# Side-chain choices in a minibinder against a Vibrionaceae nicotinamidase

Target nicotinamidase sequence: MTVRVNYQTTAVIDVDPEKGFSELCPDELPVAGALDIVPELLKNHAKGRLKLVSRDLHPPKAAWDAETPANMLEPVGLPNVDVKWNRHCVLGTTGVELLDGLPPVLDYDFQVNKGMDPDAHPYGIFFHDVADTKTTGANEFLKCNKIDTVVVGGLALDFCVKKSVMQALDLGFKVIVNLAATRAVLPDTVDSVIAEMKEKGALFVKNADDIIVERFA

Starting minibinder, 65 residues: GRAERLQRAVRRMQAELARLVQAGRTDEAKRAARRFVGRIDDPADAHKVKLKLGYFVRHQAVRAR

The predicted pose of the binder on its target:
Amino acid sequence: MTVRVNYQTTAVIDVDPEKGFSELCPDELPVAGALDIVPELLKNHAKGRLKLVSRDLHPPKAAWDAETPANMLEPVGLPNVDVKWNRHCVLGTTGVELLDGLPPVLDYDFQVNKGMDPDAHPYGIFFHDVADTKTTGANEFLKCNKIDTVVVGGLALDFCVKKSVMQALDLGFKVIVNLAATRAVLPDTVDSVIAEMKEKGALFVKNADDIIVERFA
Amino acid sequence: GRAERLQRAVRRMQAELARLVQAGRTDEAKRAARRFVGRIDDPADAHKVKLKLGYFVRHQAVRAR
């Protein structure tokens, strides 16, 4: 499937492309194939006028900390945390660094640091809370810059990418997901996660070459 | 009750899976996890445990290399 985008009204979103989600940080939250997304993220950057990045940026102690891998995905029972996760992407650690090969954070047109509240583990780039009530400023930035379309990649397809996509659709954006630019925490859920996003209106491409850029209105 | 017994069984299975992966027997660990999930009667519980054990084995394999 090929998809057409207007360069001037399109932004690119790199969701949580951090070392803490890769095998470089085996004690954090490694996602299989995480390091392999970088070339496709870079290709996405040519598809729109603006680039955004989100990062998990967590405190050293949080209510959702699994403490041991055996506790991963257990419910927490708090309003802004669904399940426990291994400790990852802690402020001041290697885990918060962007994957090698990406531009420095300062070269992005907008950046979001999310998850600093020790009682919350939000997933999406657009809101700081699970109920989507505390904006990060990403929506406001995009709307102020006359963006109507977002091209999305990053980590992980089934959590932070999915939630960001669902938020973007609710906010009225056209959403394109580059499958080569993302990987899943739980590979067995990929088909159902993609189907959910498609049902809501997201478009999927195999790789960045299937995104055709139109440079004039 | 039933939920507590399942939780204890899952913890025992995780300990066995970790030992297999640390011994380089990751394919055996994957098969053991699938058999354990197959014994769970409630479909919602089976699905949640499948995801939990699947990630657990992969995480152990990354740490063990």

The site on the target is mostly loop and draws on three stretches of chain. One runs from E23 to A32 and mixes acidic side chains with prolines and small hydrophobics. Another runs from P69 to E74, beginning in a helix, and the third runs from V185 to T189, ending in one. Target N86 also belongs to this surface.

All structures and binding effects here are computed, and it would take experiments to confirm them.

## Helix 3 and the loop around target P26

The first variant, R63Y in the binder's helix 3, ranks worse than the starting design. Neither can be placed reliably on the target, so contacts cannot explain the difference. The start remains the running best.

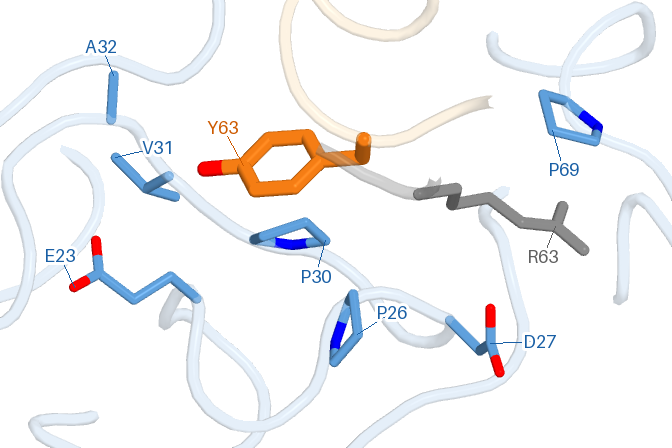
R63Y near target E23, P26 and D27, with the old side chain in gray, the new one in orange and target residues in blue. These views use one predicted model apiece and draw its polar contacts as dashes; the discussion ignores those that don't recur across predictions.

H59Q scores above the start and becomes the running best. The binder now has a defined position, with Q59 hydrogen bonding to target N86 and the backbone of P26 and E28 while resting against P30. A flexible amide can both donate and accept hydrogen bonds, which probably suits this loop better than a histidine ring does.

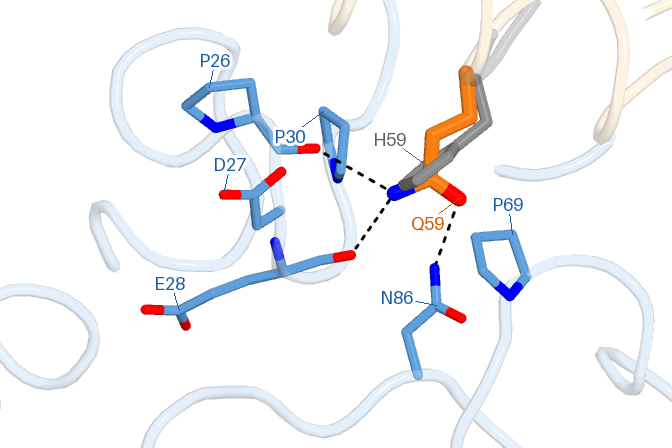
H59Q among target P26, E28, P30 and N86.

## Helix 3 across the middle of the site

L51Y and F56R together leave predicted affinity about the same, and neither is kept. L51 lies against target L186 and T189, whereas Y51 meets M72, V185 and L186. F56 covers target P69 and A70, but R56 only grazes P69. The binder also shifts: its Q7, V10 and Q14 gain contact with target E74, A70 and P69 respectively, while its Y55 loses target L29, P30 and V185. The gains and losses may roughly cancel.

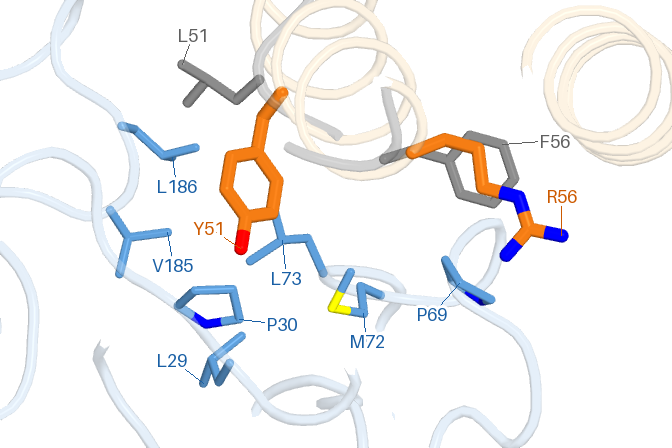
L51Y and F56R near target P69, M72, V185 and L186, with the old binder laid onto the new pose.

R58P is expected to be a far weaker binder than the running best. R58 hydrogen bonds to the backbone of target V185 and leans on P187, and with proline the binder has no dependable placement. Proline lacks the backbone NH that a helix relies on, so it probably distorts helix 3 as well as removing those contacts.

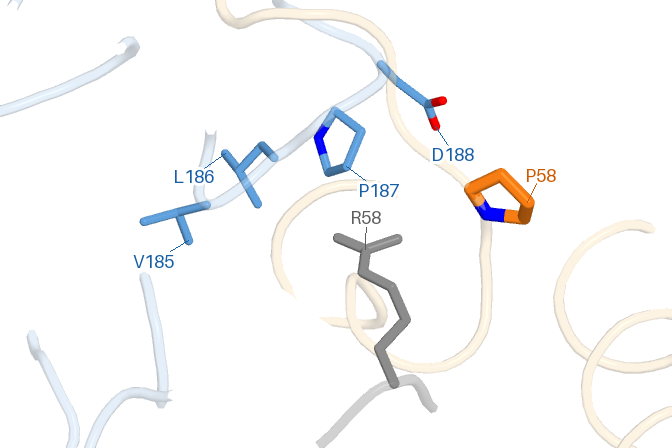
R58P laid onto the earlier design's pose, beside target V185 to D188.

R58S also ranks worse, though less drastically, and again the binding position is uncertain. Serine keeps its backbone NH but is probably too short to reach target V185 and P187 as arginine does. This suggests that position 58 needs some reach as well as an intact helix.

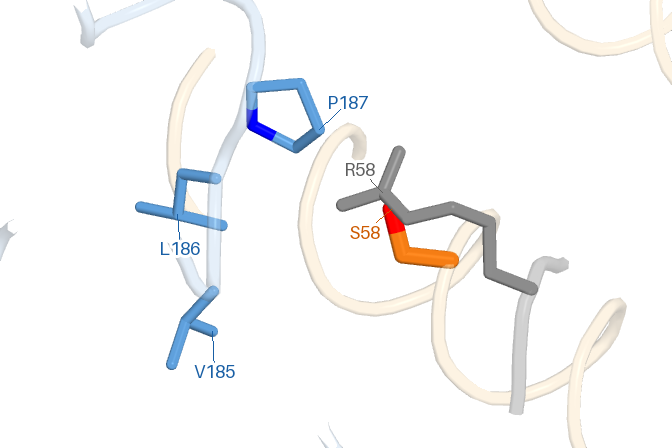
R58S beside target V185, L186 and P187.

Combining V49T with Q59K gives far lower predicted affinity and no well-defined complex. V49 has no lasting contact with the target, so suspicion falls on losing Q59's bonds to target P26, E28 and N86, which lysine is poorly shaped to reproduce. However, threonine could also unsettle the binder's own fold, and this variant cannot separate the effects.

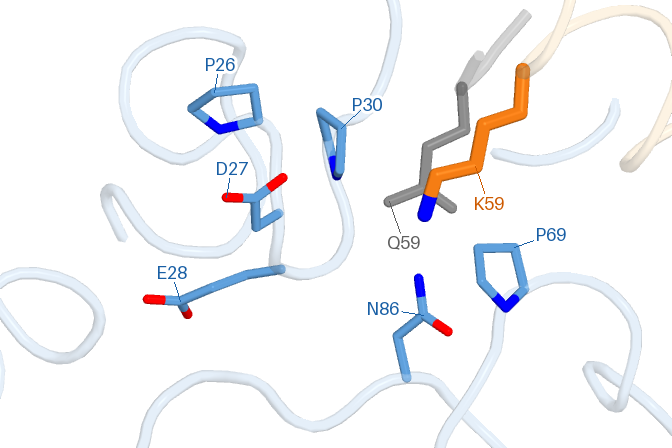
Q59K near target P26, E28, P30 and N86.

## Helix 1 and the patch around target E74

R11N scores below the running best. R11 hydrogen bonds to target N71 and forms a salt bridge with E74, while the asparagine variant cannot be docked with confidence. A short, neutral amide likely lacks both the reach and the charge for this patch.

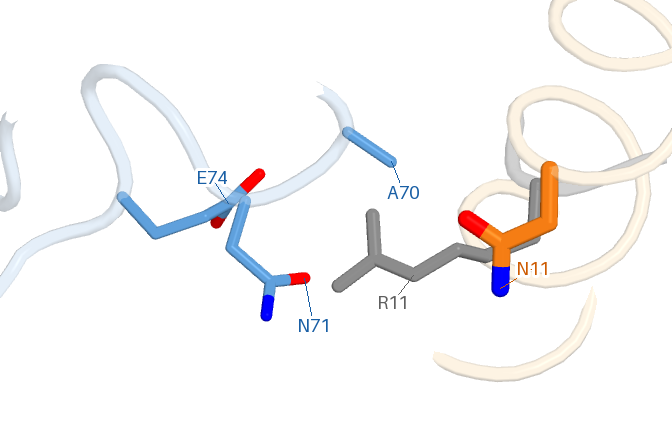
R11N opposite target A70, N71 and E74.

With Q7R, predicted affinity is far higher, and the substitution joins H59Q in the running best. Q7 only brushes target E74, whereas R7 forms a salt bridge with it. Position 7 is one helical turn from R11, so a long, positive side chain here plausibly reinforces the attraction to the same carboxylate.

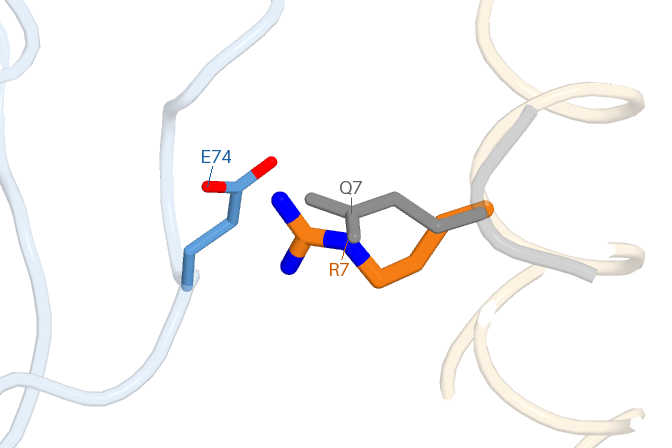
Q7R opposite target E74.

E16R ranks about level with the running best and is not carried forward. Neither side chain keeps contact with the target, which probably explains why even a charge reversal matters so little.

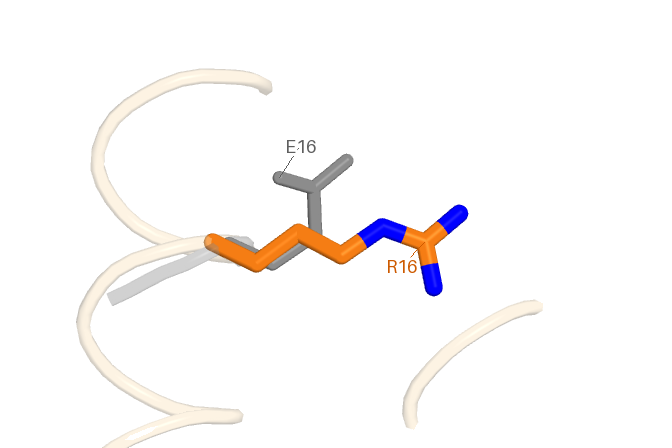
E16R, with no target residue close enough to draw.

## Helix 3 between target A32 and D188

The variant with G54D and R58Y is expected to be a far stronger binder, and both substitutions enter the running best. Position 58 changes partners: arginine contacts target V185 and P187, but tyrosine lies across E23, P30, V31 and A32, hydrogen bonding to E23 and the backbone of A32. A broad ring with a hydroxyl is a natural match for such a partly nonpolar, partly polar surface.

G54 has no steady partner, and D54 sits near target D188, an unfavorable pairing of like charges. Yet binder K50 gains a salt bridge with D188, which may offset it, while binder V62 loses its contact with target P30. The tyrosine looks like the main contributor, but neither substitution is tested alone.

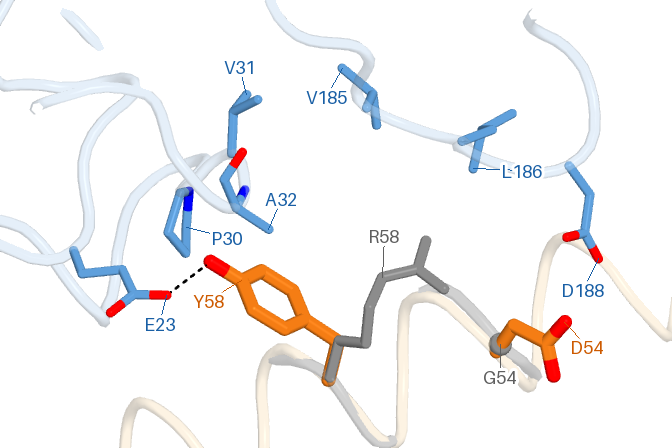
R58Y and G54D with target E23, P30, V31, A32 and D188.

Y55V with F56M ranks far worse, and the complex is no longer reliably defined. Y55 nestles against target L29, M72 and V185 and hydrogen bonds to the backbone of P30, while F56 covers target P69 and A70. Valine has neither tyrosine's reach nor its hydroxyl, and methionine replaces a flat ring with a flexible chain. Either loss, or both, could be responsible.

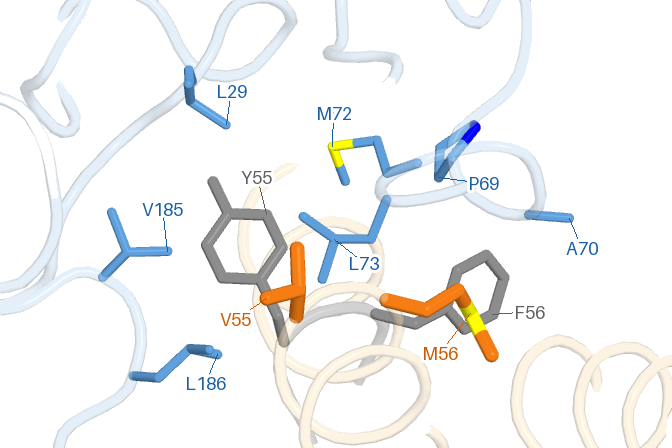
Y55V and F56M among target L29, P69, A70, M72 and V185.

## Around the target's A70 to E74 stretch

Predicted affinity is lower with R11V. In the running best, R11 touches target A70, hydrogen bonds to N71 and pairs with E74, but valine makes no persistent contact. Since a short polar residue and a short hydrophobic one both fall behind here, length and positive charge seem to be what count.

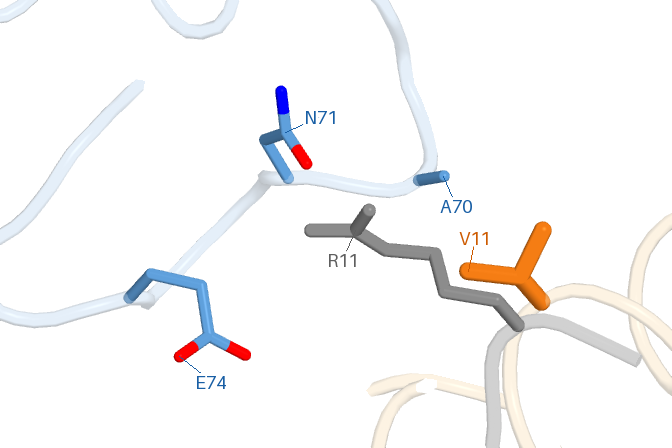
R11V opposite target A70, N71 and E74.

K52H plus V62E scores far below the running best, with no trustworthy binding position. K52 forms a salt bridge with target E74 and hydrogen bonds to the backbone of A70 and M72, a job that a shorter, mostly neutral histidine is unlikely to do. V62 now rests on target E23 and P26, where glutamate could meet repulsion. The pair alone does not show how the damage divides.

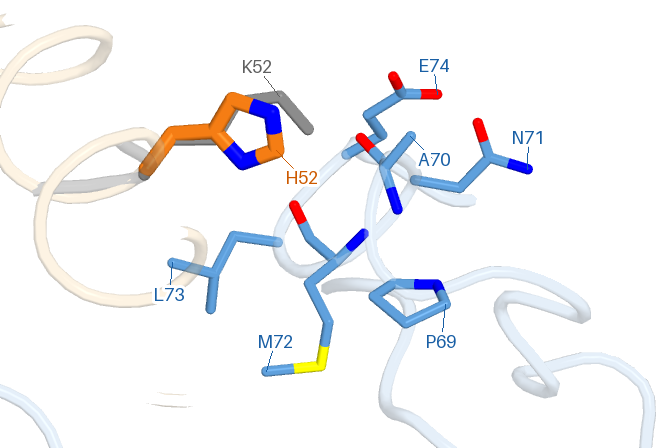
K52H laid onto the earlier design's pose, near target A70, M72 and E74.

## Along the length of helix 3

H47E makes no appreciable difference to predicted affinity and is dropped. Although it shares a helix with much of the interface, position 47 does not engage the target steadily with either side chain.

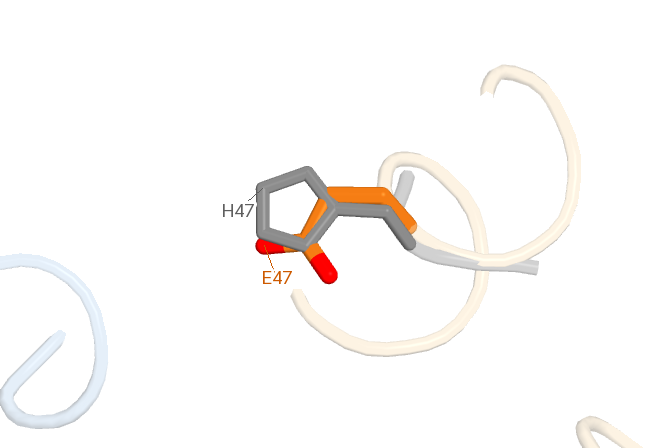
H47E, with no target residue near enough to show.

A18E together with Q59W is expected to give a weaker binder. Position 18, in helix 1, has no regular target contact before or after. W59 keeps the hydrogen bonds to the backbone of target P26 and E28 and the contact with P30, and adds contact with D27 and P69, but loses the bond to N86. The extra surface may not repay that loss, though an effect of A18E on the fold cannot be excluded.

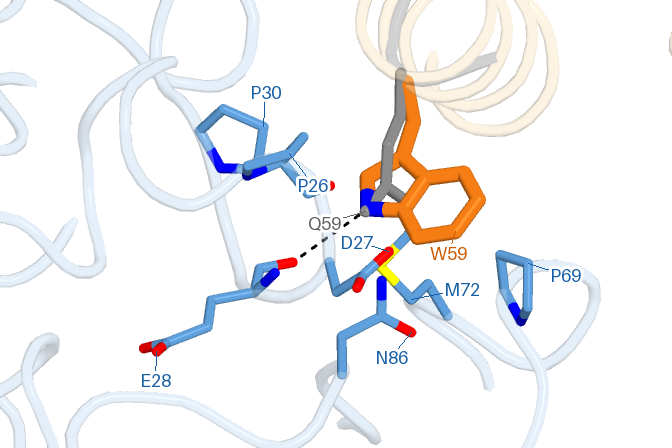
Q59W among target P26, D27, E28, P30, P69 and N86.

R63K scores about the same as the running best, so arginine stays. Both residues lie against target P26 and form a salt bridge with D27, and lysine also rests along D27. Either positive side chain appears to serve, which fits the earlier drop with uncharged tyrosine.

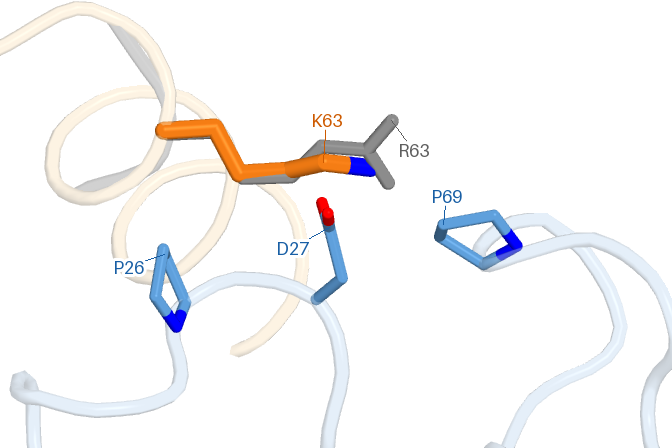
R63K near target P26, D27 and P69.

K52H on its own ranks far worse. Histidine just skims target L73, giving up lysine's salt bridge with E74 and its bonds to the backbone of A70 and M72. This substitution is therefore enough for a large drop, and the cost of V62E in the earlier pair remains unknown.

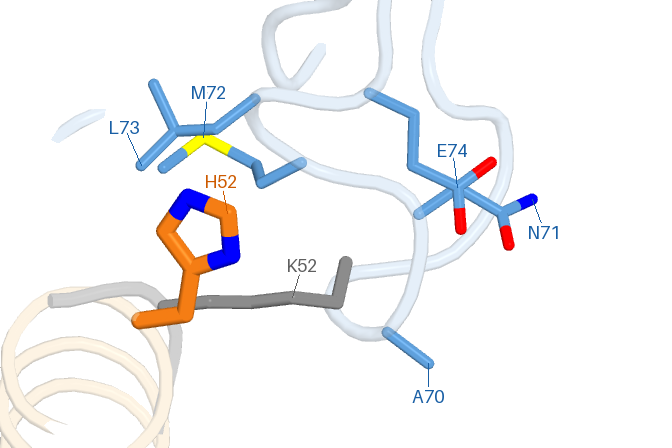
K52H beside target A70, M72, L73 and E74.

## The whole interface

The best design overall carries Q7R, G54D, R58Y and H59Q. It ranks far better than the start, and its interface is predicted with confidence.

Final sequence: GRAERLRRAVRRMQAELARLVQAGRTDEAKRAARRFVGRIDDPADAHKVKLKLDYFVYQQAVRAR

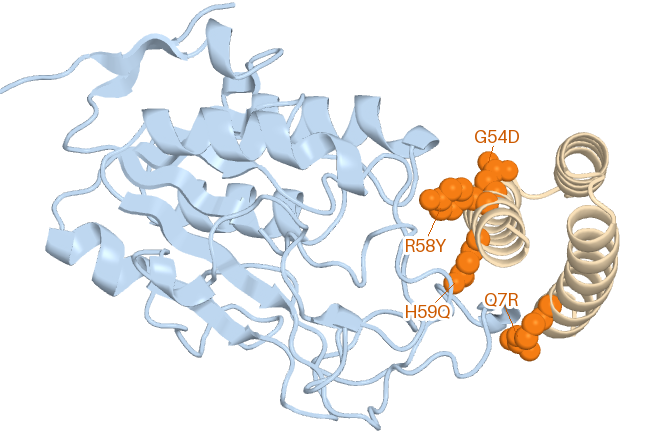
The final complex, with the target in pale blue, the binder in pale orange and side chains that differ from the start as orange spheres.

The predictions favor a binder whose helix 3 lays hydrophobic and aromatic side chains across the site. L51 meets target L186 and T189, Y55 meets target L29, M72 and V185, F56 covers target P69 and A70, and Y58 spans target E23 and P30 to A32. They also favor side chains that can hydrogen bond to the target's backbone, particularly glutamine at 59 and lysine at 52.

Around that center, long positive side chains are favored where they face an acid: binder R11 and K52 at target E74, and arginine or lysine at 63 by target D27. Binder K50 and R65 also pair with target D188 and E23, and binder Q14 bonds to the backbone of target A70, although none of these positions is varied. Arginine at 7 brings a large predicted gain, but its salt bridge is not among the contacts of the final model.

The predictions argue against proline or serine at 58, short neutral residues at 11, histidine at 52, and replacing the rings at 55 and 56 together. Changing the charge at positions that do not engage the target, such as 16 and 47, brings no expected benefit.